User: The target is an Imm43 family immunity protein from Xenorhabdus bovienii, or possibly one domain of it.

Target sequence: MTLTCKKLLATSIKDGETIRDDLNYIYFTNNDDFLDFDKSKLEEDRYRGVIPHKLVFSEKVLSYDIFAITGTLLSGHIFLSEMVAEKFFEKKIAGLKLIKSEDAFKEYCLDYGYDIEINKKKAKRRLP

Starting 64-residue minibinder: MKKKPGYTVEIDFDDFFEQFKDKPDLIEAKLELPNGKIITLRGKKKDVFRKIIENYGGILKIHN

What is the site like?

Reply: It is broad, with exposed strand edges flanked by helices and loops. All structures and effects here are computed, not measured. Each step mutates the parent, the best binder so far.

User: What consequence does p.Leu31Phe/p.His63Phe have for binding?

Reply: Predicted binding becomes stronger, and this becomes the parent. In the binder's second strand, Phe31 covers target Leu8 and Tyr25, as leucine did. Near the C-terminus, His63 had no stable contact, whereas Phe63 rests on target Cys5 and Asn24 and forms a backbone hydrogen bond with Asp22. That new foothold may explain the gain, though neither mutation is isolated.

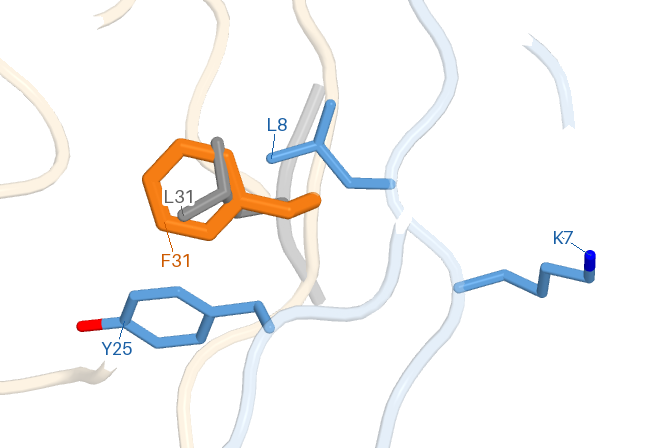
Close-up of p.Leu31Phe with target Lys7, Leu8 and Tyr25, the old side chain gray, the new orange and target residues blue. Dashes in these pictures mark polar contacts in a single prediction; the text counts only contacts that most of the models share.

User: How does p.Glu10Leu/p.Leu26Tyr look?

Reply: Poor; modelled binding deteriorates. In the first strand, Leu10 loses glutamate's hydrogen bond to target His77, but also its repulsion with Asp111. In the second, Tyr26 keeps leucine's contacts with target Ile13. The responsible mutation is unclear.

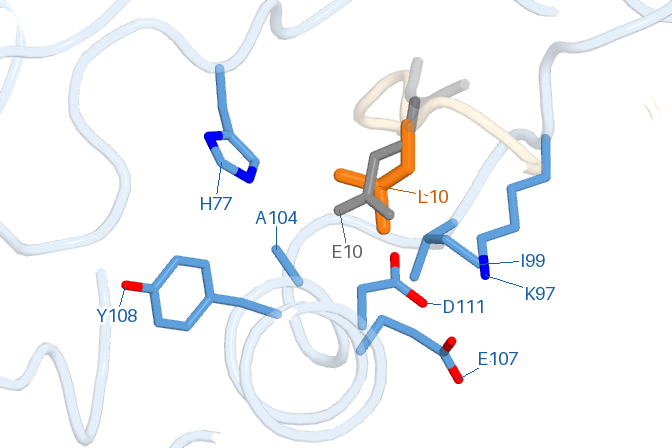
Close-up of p.Glu10Leu with target His77, Lys97, Ile99 and Asp111.

User: Does p.Lys3Arg/p.Glu10Ile bind less or more avidly than the parent?

Reply: About equally, by prediction, so the parent stays. Arg3, in the N-terminal loop, preserves the salt bridge to target Asp65. Ile10 makes the same contacts as Leu10, suggesting that losing the His77 bond need not be costly.

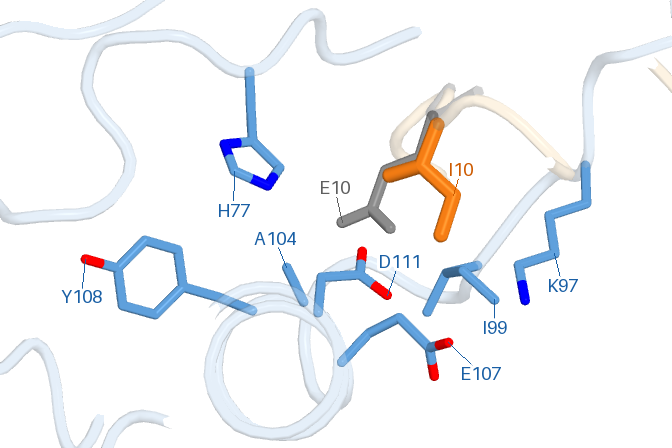
Close-up of p.Glu10Ile with target His77, Lys97, Ile99 and Glu107.

User: What does p.Lys3Trp/p.Phe13Thr do?

Reply: Predicted binding weakens. Trp3 lies against target Val61, Leu62, Phe67 and Ser81, giving up the Asp65 salt bridge and a backbone bond to Leu62. Binder position 13, in the first helix, has no stable target contact either way, although shrinking it might loosen the binder's own fold.

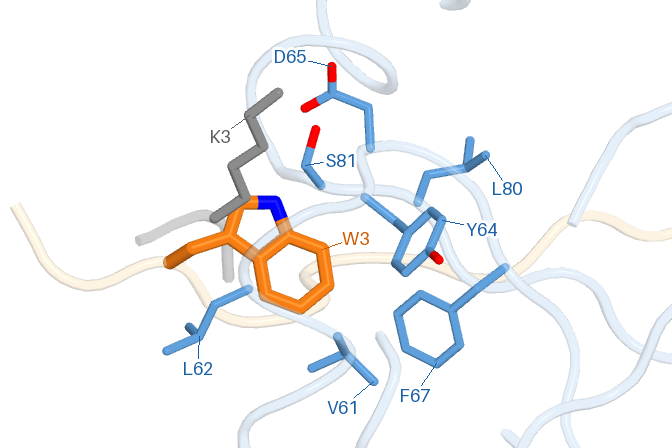
Close-up of p.Lys3Trp with target Val61, Leu62, Asp65 and Phe67.

User: How does p.Gly57Asp/p.Lys61Leu look?

Reply: Promising: modelled binding improves, giving a new parent. Loop position 57 only grazes target Tyr25, before and after. In the fourth strand, Leu61 retains lysine's backbone bond to target Asn24 and contact with Ile26. An uncharged side chain plausibly suits that greasy neighbour better.

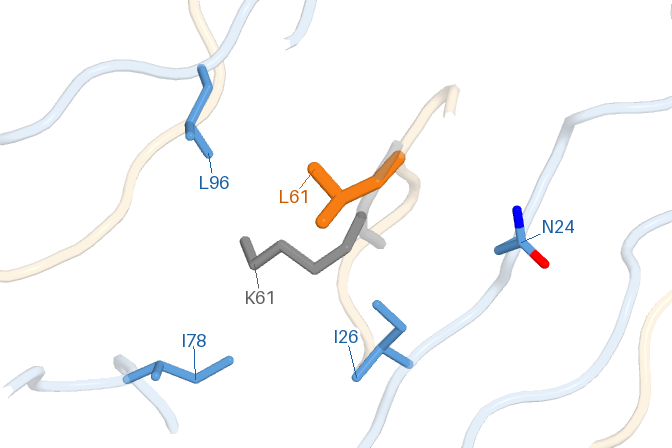
Close-up of p.Lys61Leu with target Asn24, Ile26, Ile78 and Leu96.

User: Is p.Phe31Gln/p.Leu61Met less or more avid?

Reply: It is predicted to be about equally avid and is not kept. Gln31 loses the ring's packing on target Leu8 and just brushes Tyr25, while Met61 touches its surroundings only lightly. Binder Pro5 and Val9 gain contacts, which may compensate. Phe31 seems dispensable here.

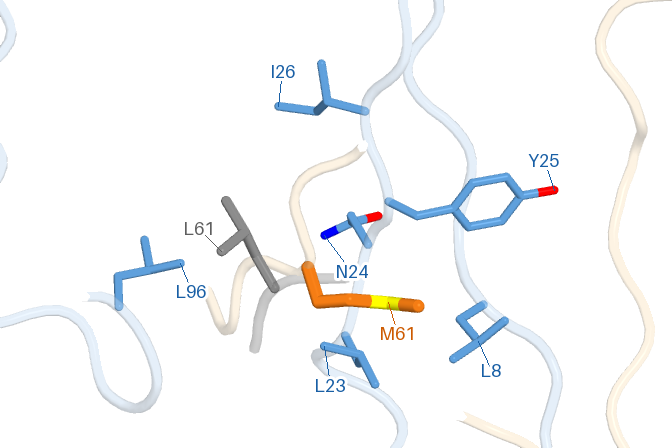
Close-up of p.Leu61Met with target Leu8, Asn24, Ile26 and Leu96.

User: What is the consequence of p.Tyr56Gln/p.Leu61Ser?

Reply: Binding is expected to weaken. Loop residue Gln56 loses tyrosine's faint contact with target Tyr25. Ser61 still bonds to target Asn24 and touches Ile26, but offers little nonpolar surface. With the lysine, leucine and methionine variants, this hints that position 61 prefers hydrophobic bulk.

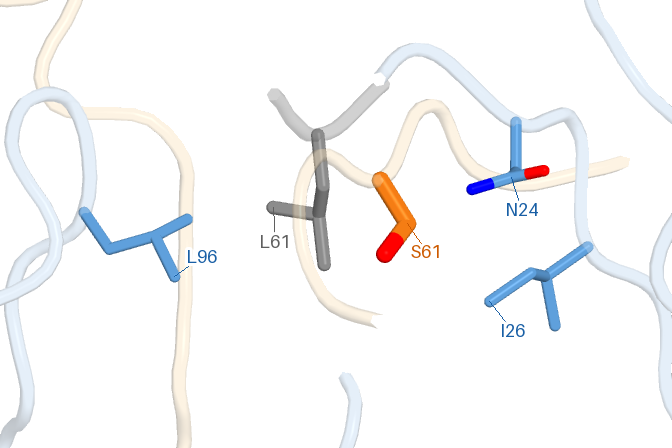
Close-up of p.Leu61Ser with target Asn24, Ile26 and Leu96.

User: How does p.Val9Glu/p.Lys30Phe look?

Reply: Very poor; predicted binding falls sharply, and no reliable complex emerges. In the parent's first strand, Val9 pairs with target Ile78 and sits against Leu80 and Leu96. In its second, Lys30 pairs with target Leu9 through the backbone. Burying a charge among leucines is the likelier problem.

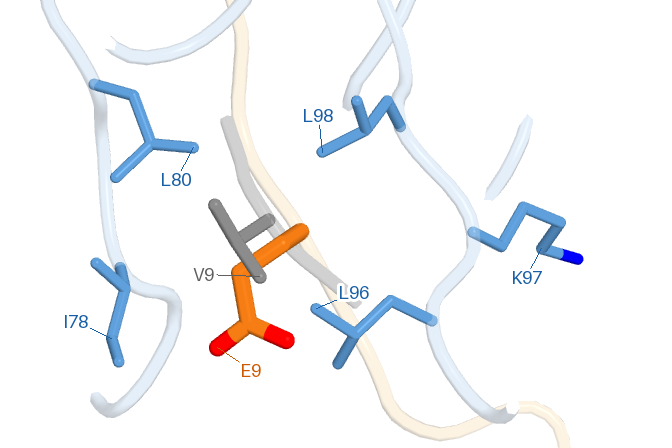
Close-up of p.Val9Glu with target Ile78, Leu80, Leu96 and Leu98.

User: Does p.Asp12Trp/p.Lys30Arg bind less or more avidly?

Reply: Less avidly, in the prediction. Trp12, in the loop after the first strand, keeps its backbone bond to target Gly95 but shifts its packing from Gly95 to Lys97. Arg30 keeps the bond to target Leu9. These contacts do not explain the decline.

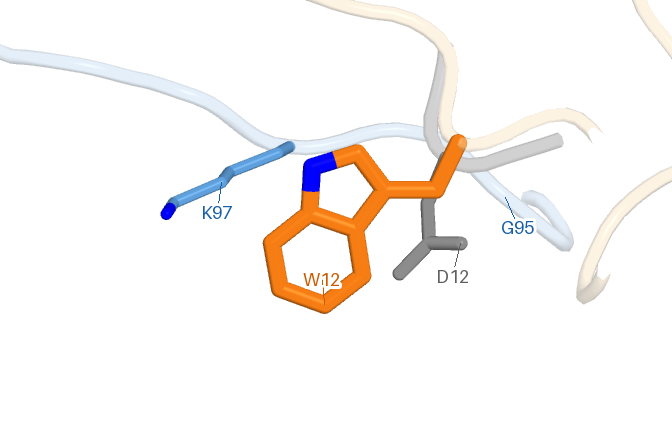
Close-up of p.Asp12Trp with target Gly95 and Lys97.

User: What effect does p.Tyr7Trp/p.Lys23Met have?

Reply: Computed binding becomes weaker. In the first strand, Trp7 keeps tyrosine's contacts with target Ala85, Leu98, Ile99 and Lys100, adding Phe89 and a hydrogen bond to Glu82. Loop residue Met23 cannot donate lysine's hydrogen bond to the target Ile19 backbone. That loss, or strain from the larger ring, may outweigh the additions.

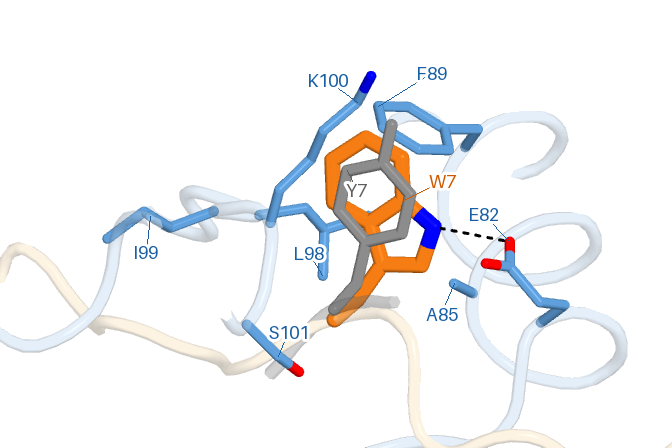
Close-up of p.Tyr7Trp with target Glu82, Ala85, Phe89 and Leu98.

User: How does p.Tyr7Leu/p.Ile62Lys look?

Reply: Very poor; modelled binding deteriorates greatly. Leu7 loses target Leu98 and a backbone bond to Ser101. In the fourth strand, Lys62 trades packing on target Leu23 for a salt bridge with Asp22, close to the like charge of Arg20. Both mutations surrender hydrophobic contact, a plausible cause.

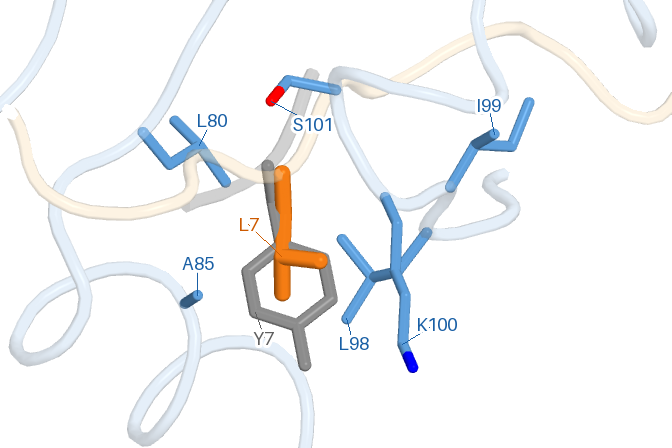
Close-up of p.Tyr7Leu with target Leu80, Ala85, Leu98 and Ser101.

User: Is p.Thr8Lys/p.Glu32Met less or more avid?

Reply: More avid, by prediction, and it becomes the parent. In the first strand, Lys8 replaces threonine's hydrogen bond to the target Ile78 backbone with one to His77, retaining contact with Phe79, Ile99 and Ala104. Lysine's long stem can cover nonpolar surface while its tip reaches a polar partner. In the second strand, Met32 gives up a salt bridge with target Lys6 and skims Tyr25 and Tyr27. Either mutation could contribute.

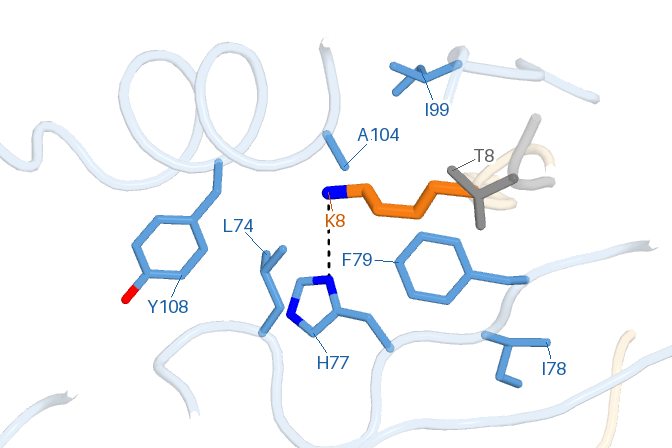
Close-up of p.Thr8Lys with target His77, Phe79, Ile99 and Ala104.

User: What does p.Lys4His/p.Phe63Asn do to binding?

Reply: It weakens predicted binding. Loop residue Lys4 hardly met target Glu82, whereas His4 reaches Phe57, Glu59 and Val61. Asn63 keeps only the backbone bond to target Asp22, losing the parent's packing on Asn24, Ile26, Lys91 and Ile93. This supports a role for the ring at 63.

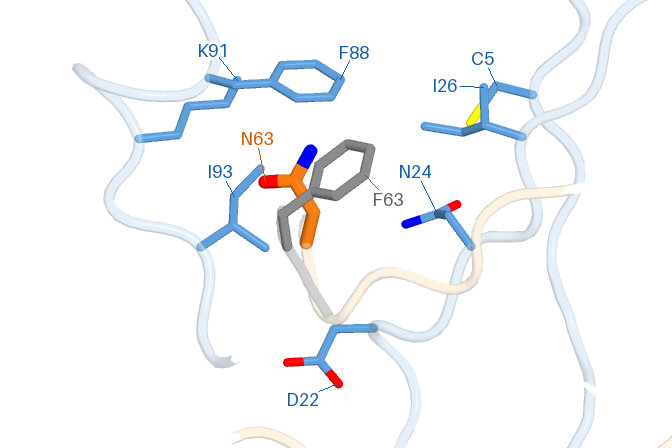
Close-up of p.Phe63Asn with target Asn24, Ile26, Lys91 and Ile93.

User: How does p.Pro34Lys/p.Gly58Asp look?

Reply: Very poor; predicted binding drops steeply, with no trustworthy placement of the binder. In the parent's loops, Pro34 rests on target Tyr27 and the Gly58 backbone bonds to Tyr25. Proline and glycine have unusual backbone preferences, so either replacement could distort a loop.

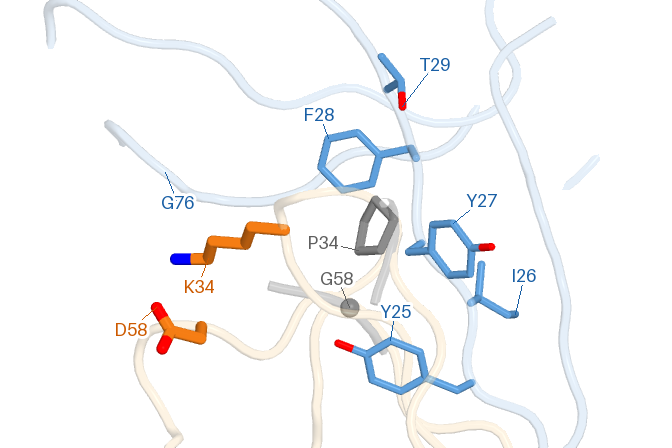
Close-up of p.Pro34Lys/p.Gly58Asp laid onto the parent's pose, with target Tyr25, Ile26 and Tyr27.

User: Does p.Phe20Leu/p.Asn55Glu bind less or more avidly?

Reply: Less avidly, the prediction says. In the first helix, Leu20 still touches target Ile19 and Arg20 but no longer reaches Leu23. Position 55, in the second helix, makes no lasting contact with either side chain, so the missing ring is the more apparent explanation.

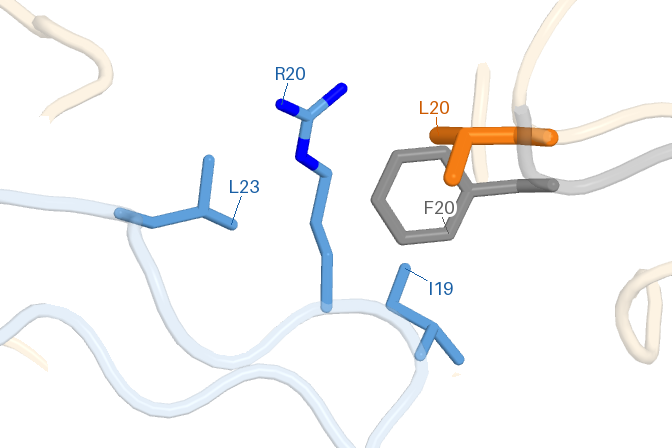
Close-up of p.Phe20Leu with target Ile19, Arg20 and Leu23.

User: What consequence does p.Tyr7Pro/p.Ile59Val have?

Reply: Computed binding becomes far weaker, and the complex cannot be modelled with confidence. Proline lacks both tyrosine's aromatic ring and an amide hydrogen, probably disrupting strand pairing with target Leu80. Valine also shortens fourth-strand residue 59, which in the parent pairs with target Ile26 and touches Ile78.

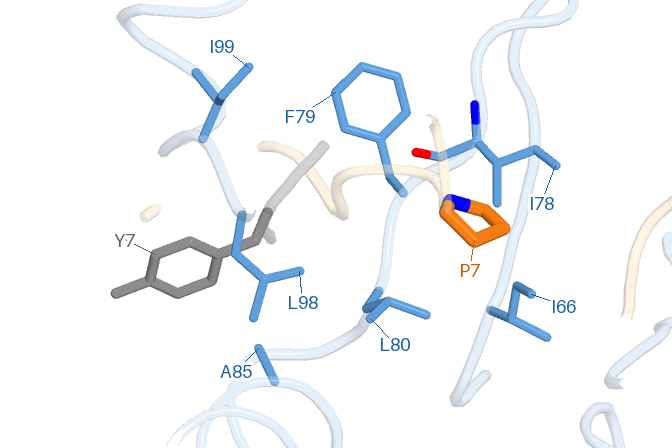
Close-up of p.Tyr7Pro laid onto the parent's pose, with target Leu80, Ala85, Leu98 and Ile99.

User: Which design is best overall?

Reply: The one carrying p.Thr8Lys/p.Leu31Phe/p.Glu32Met/p.Gly57Asp/p.Lys61Leu/p.His63Phe. It is predicted to bind far better than the start, with a confidently modelled interface.

Final sequence: MKKKPGYKVEIDFDDFFEQFKDKPDLIEAKFMLPNGKIITLRGKKKDVFRKIIENYDGILLIFN

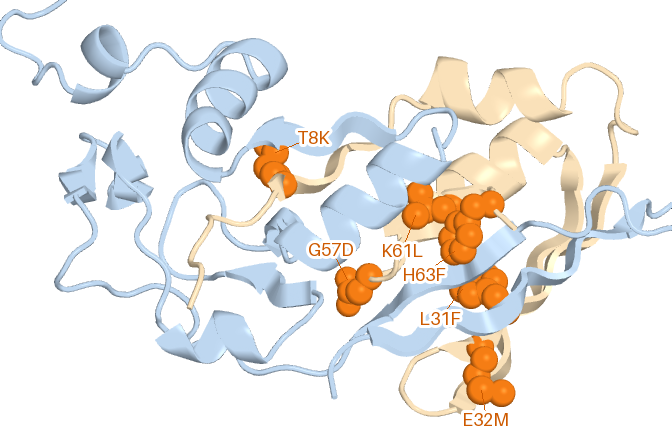
The whole final complex, target pale blue and binder pale orange, with side chains that differ from the start as orange spheres.

User: What does this target want from a binder?

Reply: The predictions favor backbone pairing along the target's strands, supported by hydrophobic side chains. Binder residues 7 to 10 pair with target Ile78, Leu80, Lys97 and Ile99; residues 26 to 30 with Leu9, Thr11 and Ile13; and residues 59 to 63 with Asp22, Asn24 and Ile26.

Although every mutation came with a partner, the pattern favors tyrosine at binder position 7, lysine at 8, a small hydrophobe at 9, phenylalanine at 20 and 63, and nonpolar bulk at 61 and 62. Positions 10 and 31 appear more tolerant. The predictions argue against charge at 9 or 62, proline in the first strand, and replacing Pro34 and Gly58 together. Extra contacts alone, as with Trp7, do not ensure better predicted binding.